Student: The target is Endonuclease VIII from Gammaproteobacteria: MPEGPEIRRAADKLEAAIKGEPLTDAWFAFPQLQPYQSLLIGQRVTHIATRGKALLTHFSGGLTLYSHNQLYGVWRVVDAGEQPASNRVLRVRLQTARKAILLYSASDIEMLTAEQVAHHPFLLRVGQMCWI

The starting nanobody is: QVQLVESGGGLVQPGGSLRLSCAASGFTYRIAAMGWYRQAPGKQRELVARFVSGGGPIYADSVKGRFTISGDNAKNTVYLQMNSLKPEDTAVYYCNAHELDLTGTPKVFEYWGQGTQVTVSS

A model of the two together, with the target as the first chain:
Amino acid sequence: MPEGPEIRRAADKLEAAIKGEPLTDAWFAFPQLQPYQSLLIGQRVTHIATRGKALLTHFSGGLTLYSHNQLYGVWRVVDAGEQPASNRVLRVRLQTARKAILLYSASDIEMLTAEQVAHHPFLLRVGQMCWI
Amino acid sequence: QVQLVESGGGLVQPGGSLRLSCAASGFTYRIAAMGWYRQAPGKQRELVARFVSGGGPIYADSVKGRFTISGDNAKNTVYLQMNSLKPEDTAVYYCNAHELDLTGTPKVFEYWGQGTQVTVSS
């Protein structure tokens, strides 16, 4: 199967929260991702694809956020402006006027071009059912 | 060198109109977004309007219905039509642009214009 039902359901919930609405805020914990924060303002999440256990969050400007929760990553949906108390480390916040999606604890997070999504070694191996 | 050249600022009476222009040149890569920010004395710089390639424009709530951003991608130029101007719109208006290098790992470059003064006063 190209994706597990649990991962697709998670992606559907995230899409329902923010897809198609302009981003009003974007925040990344990792320094290598922080340059994208201001670029994403005004873009929209067009869809969230799944591939194996990875999520591919596509932005209208053409970039894609790759994320893999591994054993401990958790997504949460909140109202815009809400900052929930949590013992988990926040890694990503993507916010619209209405809602925000928050990724906690994950460490495997990258910004990709469309070409990199097509040729990403992990995504290609997962699609070919190869194991490292 | 990358340049953002703003024009169209000035003094106008309340209720009046102005049109700002920002011409961009010197980019090596794709311009992914252009927009306008403003800063009044003693206040933080705020987004006014932003036009992103592949998306629609966005506006600050304080200017919706009065300001319109438009662009000519072939000329790398954006415009801000400002109607029904209020004294609260008095600020320096800055053009902003993002350049996106998609060769390899994506790289983002951000640029600012020199600013143009808009004054709305009786």

How does it sit?

Tutor: All structures and outcomes here are computed from models of the interface, rather than measured. Numbering is sequential along each chain, not an antibody scheme.

In the binder's CDR2 loop, Arg50 hydrogen-bonds to the backbone of target Ser38, Leu39 and Ile41, while Val52 and Ile58 rest on the loop around target Gly42. In CDR3, His98, Leu100, Pro106 and Val108 cover a largely hydrophobic patch including target Tyr36, Leu39 and Leu63.

Student: What does p.Glu110Leu do in CDR3?

Tutor: It ranks better and becomes the running best. Both side chains only graze target Ser38, so the contacts don't explain the gain.

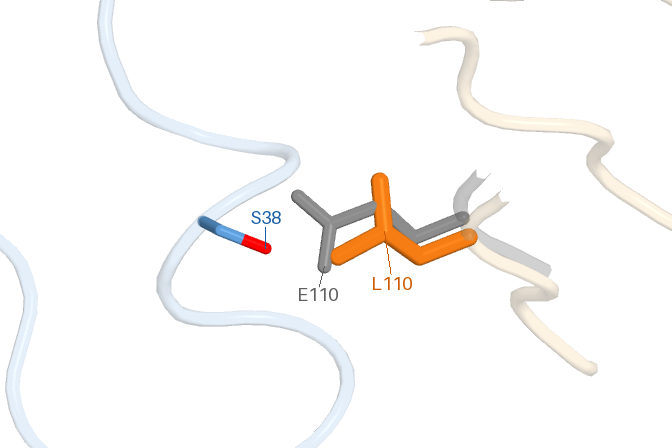
The p.Glu110Leu replacement beside target Ser38, with the old side chain gray, the new orange and target residues blue. The close-ups each come from a single predicted structure, whose polar contacts are dashed; the text counts only contacts that most of the models share.

Student: And p.Ala32Ser in CDR1 with p.Gly55Asp in CDR2?

Tutor: The pair outperforms the running best in silico and is kept. Binder position 32 still just brushes target Leu39. Gly55 hardly reached the target, whereas Asp55 forms a salt bridge with its Arg44 and a hydrogen bond to its Ser60, although binder Val52 loses target Gln43. Charge pairing plausibly helps, but neither replacement is isolated.

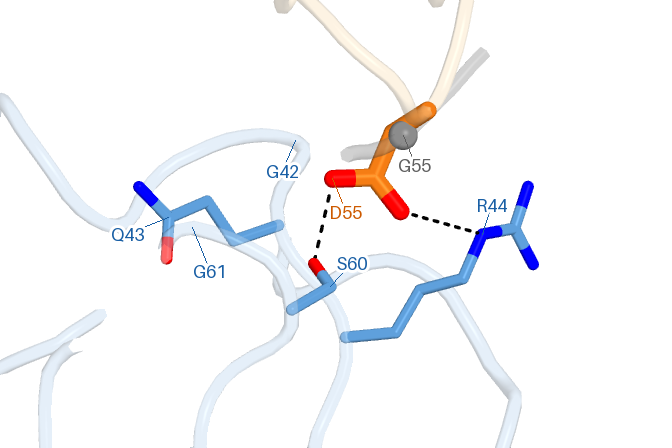
The p.Gly55Asp replacement near target Arg44 and Ser60.

Student: What about p.Gly104Thr in CDR3?

Tutor: It ranks about level and is set aside. Like glycine, threonine only skims target Thr113 and Gln116.

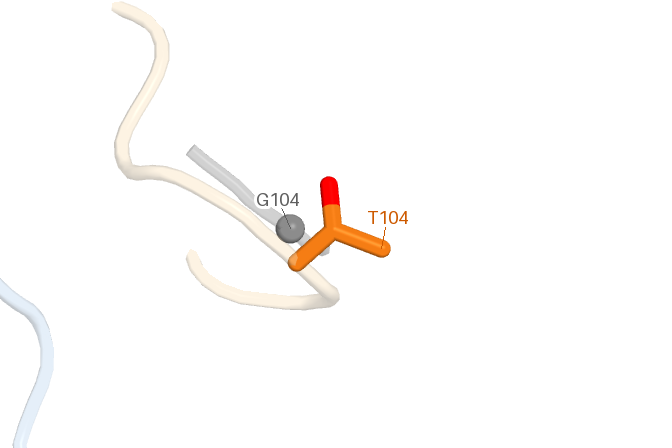
The p.Gly104Thr replacement, with no target residue close enough to draw.

Student: How does p.Ile58Leu fare?

Tutor: The prediction is essentially unchanged, so Ile58 stays. Leucine, equally large and hydrophobic, keeps the packing against target Ile41 and Gly42, though it loses target Pro22.

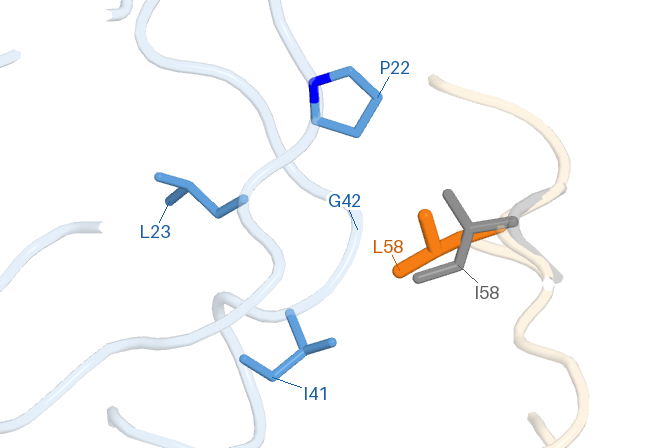
The p.Ile58Leu replacement near target Pro22, Ile41 and Gly42.

Student: Suppose p.Gly104Thr comes with p.Thr105Pro?

Tutor: That variant comes out ahead in the prediction, and both replacements carry forward. Thr104 now rests against target Gln116, and binder Leu100 gains contact with target Leu63, while position 105 remains peripheral. Since Thr104 alone made little difference, proline seems to matter, perhaps by stiffening CDR3 and positioning its neighbours.

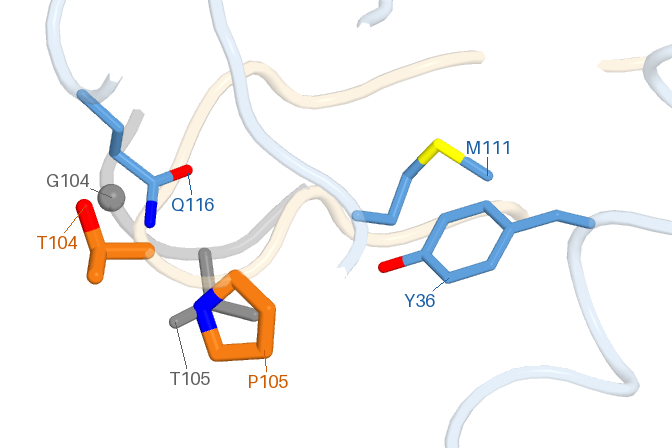
The p.Gly104Thr and p.Thr105Pro replacements near target Tyr36, Met111 and Gln116.

Student: What happens with p.Val108Leu?

Tutor: It ranks far worse and is dropped. Valine fits against the target helix at Tyr36 and Leu39; with leucine, the binder cannot be placed reliably. The longer side chain may not suit that space.

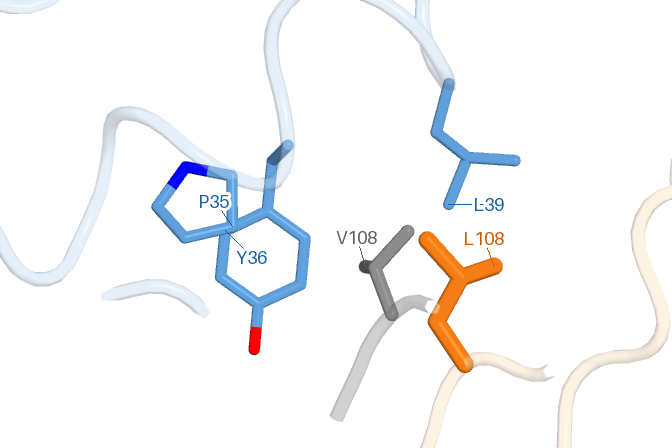
The p.Val108Leu replacement near target Pro35, Tyr36 and Leu39.

Student: And p.His98Thr?

Tutor: This is predicted to bind far worse, so His98 stays. Histidine lies against target Ser38 and Leu39, hydrogen-bonding to the serine and to the leucine's backbone. Threonine may be too short to cover them, but its model is too uncertain to show contacts.

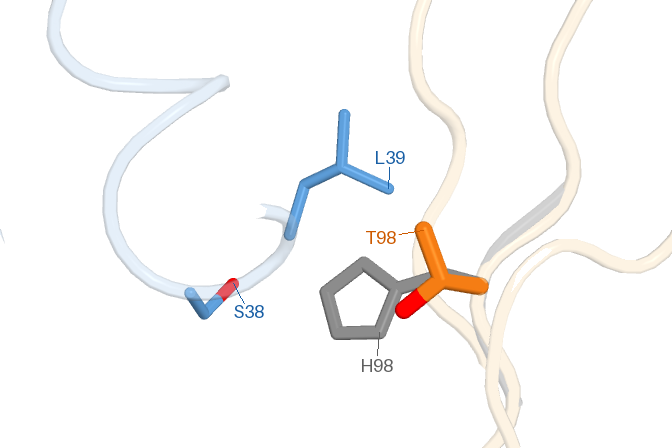
The p.His98Thr variant laid onto the earlier design's pose, beside target Ser38 and Leu39.

Student: What does p.Ile58Phe give?

Tutor: A variant superior by the score, and a new running best. Phenylalanine keeps target Pro22, Ile41 and Gly42 and also reaches target Thr24. Its broad ring apparently outweighs the loss of hydrogen bonds from binder Arg30 and Arg50 to the target backbone at Gly61 and Leu39, respectively.

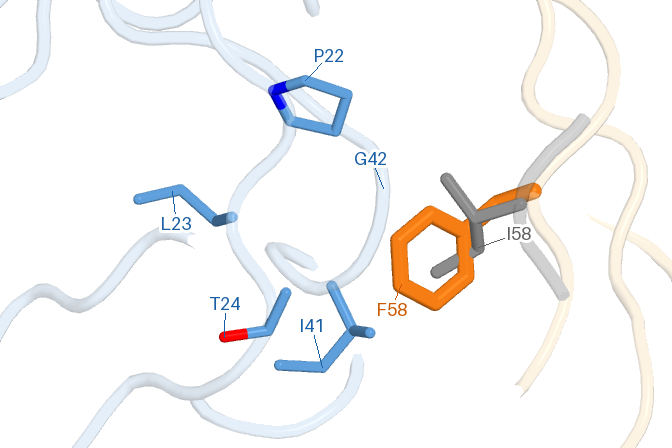
The p.Ile58Phe replacement near target Pro22, Thr24, Ile41 and Gly42.

Student: How about p.Arg50Val with p.Pro106Ile?

Tutor: The pair underperforms badly in silico and is discarded. No dependable binding arrangement emerges. Valine cannot reproduce arginine's hydrogen bonds to the backbone of target Ser38 and Ile41. Isoleucine removes a rigid proline nestled among target Tyr36, Leu63, Met111 and Thr113. Either could be responsible.

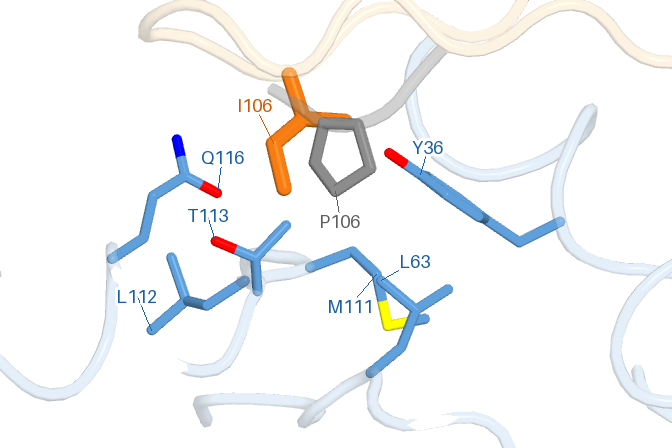
The p.Pro106Ile replacement near target Tyr36, Leu63, Met111 and Thr113.

Student: And p.Arg50Lys with p.His98Ile?

Tutor: This variant is predicted to bind better and becomes the running best. Lysine, also long and positive, preserves the bonds to the backbone of target Ser38 and Ile41. Isoleucine gives up histidine's hydrogen bonds but still covers target Ser38 and Leu39. Considering threonine's result, bulk may matter more than polarity at binder position 98, though the credit here cannot be divided.

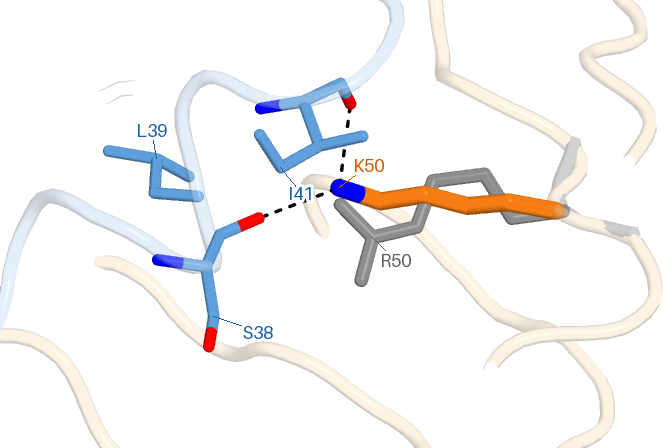
The p.Arg50Lys replacement near target Ser38, Leu39 and Ile41.

Student: What follows from p.Leu110Val?

Tutor: It roughly ties by the score, so Leu110 remains. Leucine by now leans on target Ser38, which the shorter valine scarcely reaches, while binder Arg30 regains its bond to the backbone of target Gly61.

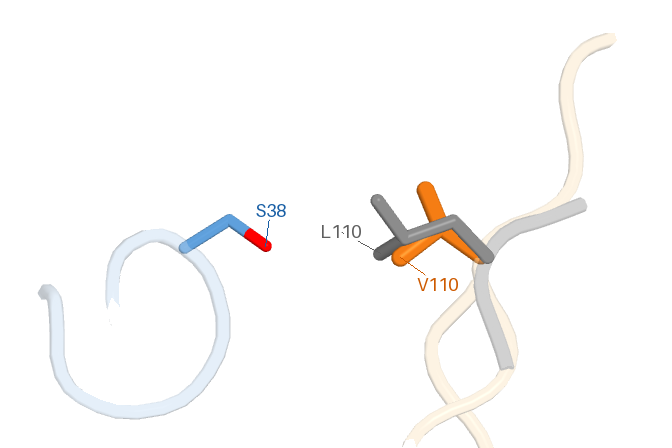
The p.Leu110Val replacement beside target Ser38.

Student: What about p.Thr104Asp with p.Val108Phe?

Tutor: They come out far behind in the prediction, and neither is kept. Asp104 adds a hydrogen bond to target Gln116, and Phe108 touches target Pro35, Tyr36 and Leu39, as valine did. However, binder Lys50, Ile98 and Leu100 lose packing against target Ile41, Ser38 and Leu63, respectively, although binder Leu102 picks up the last. The ring may wedge the surfaces apart, but the new charge could also contribute.

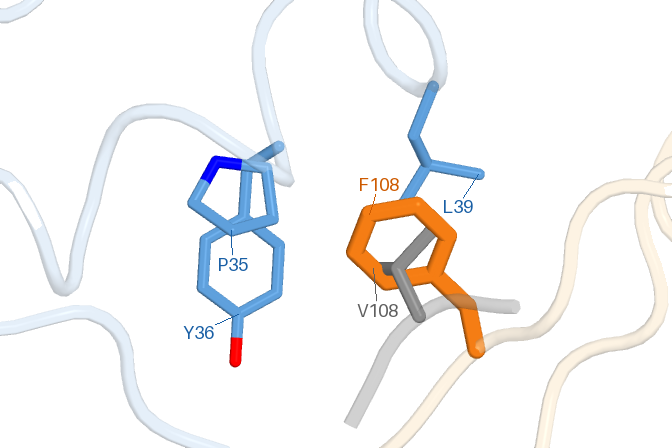
The p.Val108Phe replacement near target Pro35, Tyr36 and Leu39.

Student: And p.Phe58Tyr with p.Pro105Thr?

Tutor: That variant is far inferior by the score and is dropped. Tyrosine loses target Thr24. Position 105 stays marginal, but binder Leu100 and Thr104 lose target Leu63 and Gln116, the contacts that arrived alongside proline. A looser CDR3, the added hydroxyl on the ring, or both could explain it.

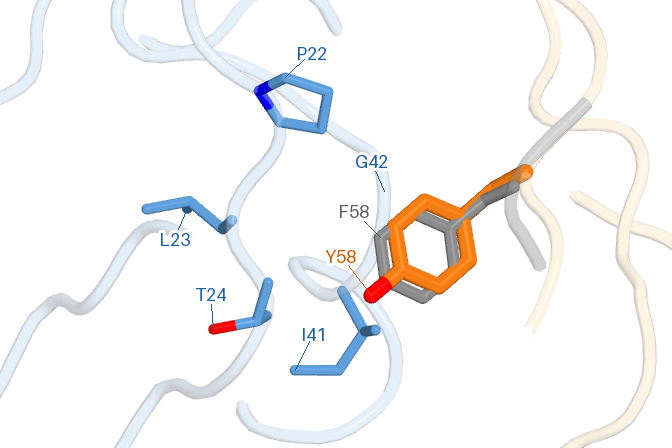
The p.Phe58Tyr replacement near target Pro22, Thr24, Ile41 and Gly42.

Student: How does p.Pro106Leu do?

Tutor: It ranks worse, so proline stays. Leucine touches the same target residues but loses the hydrogen bond from its backbone to target Tyr36. Binder Lys50, Leu102 and Thr104 also lose packing, suggesting that proline supplies loop shape as well as hydrophobic surface.

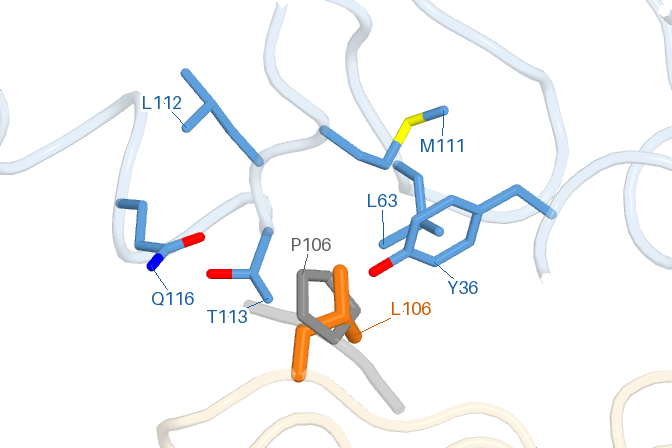
The p.Pro106Leu replacement near target Tyr36, Leu63, Met111 and Thr113.

Student: What of p.Leu102Met in CDR3?

Tutor: It performs comparably in silico and isn't adopted. Flexible methionine keeps target Thr113 and adds target Gly62 and Leu63, while binder Leu100 gains target Leu39. Extra contacts need not improve the prediction.

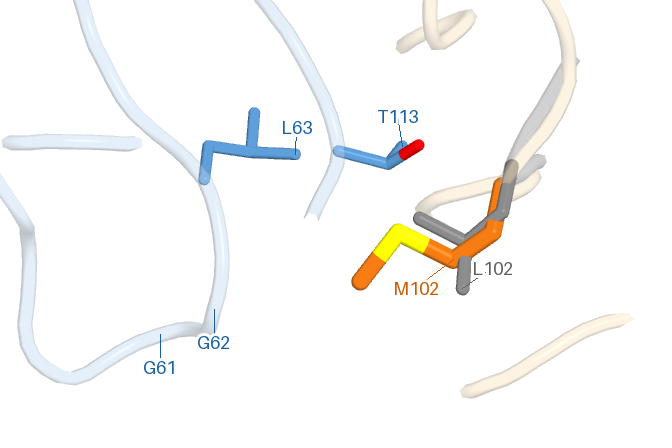
The p.Leu102Met replacement near target Gly62, Leu63 and Thr113.

Student: And p.Leu100Phe with p.Pro106Lys?

Tutor: They rank far worse and are rejected. Leu100 and Pro106 both sat against target Leu63, and the variant has no trustworthy placement. Phenylalanine may crowd this hydrophobic patch, and lysine would bring charge into it, but their effects aren't separated.

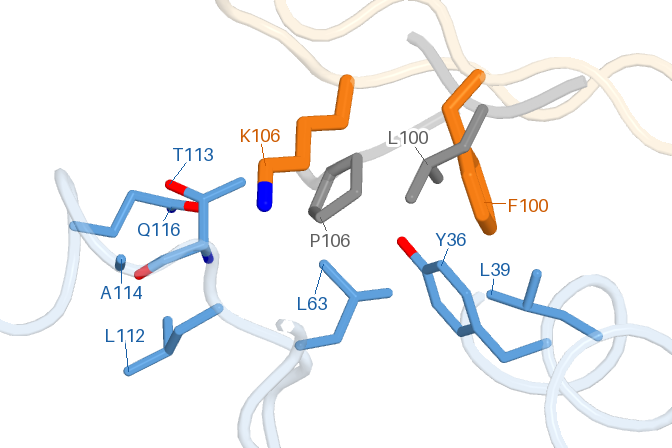
The p.Leu100Phe and p.Pro106Lys variant laid onto the earlier design's pose, near target Tyr36, Leu39 and Leu63.

Student: Which design is best overall?

Tutor: The one carrying p.Ala32Ser, p.Arg50Lys, p.Gly55Asp, p.Ile58Phe, p.His98Ile, p.Gly104Thr, p.Thr105Pro and p.Glu110Leu. It ranks far better than the start, with a confidently predicted interface.

Its sequence is: QVQLVESGGGLVQPGGSLRLSCAASGFTYRISAMGWYRQAPGKQRELVAKFVSGDGPFYADSVKGRFTISGDNAKNTVYLQMNSLKPEDTAVYYCNAIELDLTTPPKVFLYWGQGTQVTVSS

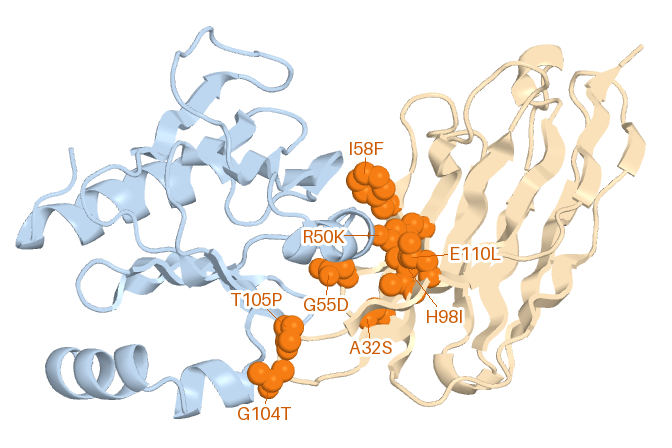
The final complex, with the target pale blue, the binder pale orange and side chains differing from the start as orange spheres.

Student: So what does this target want from a binder?

Tutor: In CDR2, the predictions favor a long hydrogen-bond donor at 50 for the backbone of target Ser38 and Ile41, phenylalanine at 58 reaching target Thr24, and probably aspartate at 55 facing target Arg44.

In CDR3, they favor closely fitted hydrophobic residues: Ile98 and compact Val108 on the target helix, Leu100 on target Leu63, and Pro106 against target Tyr36, apparently supported by Thr104 and Pro105. Binder positions 102 and 110 tolerate similar hydrophobic side chains.

They discourage threonine at 98, enlarging Val108 and replacing Pro106. Valine at 50, tyrosine at 58, phenylalanine at 100 and aspartate at 104 are also suspect, though that evidence comes only from paired replacements.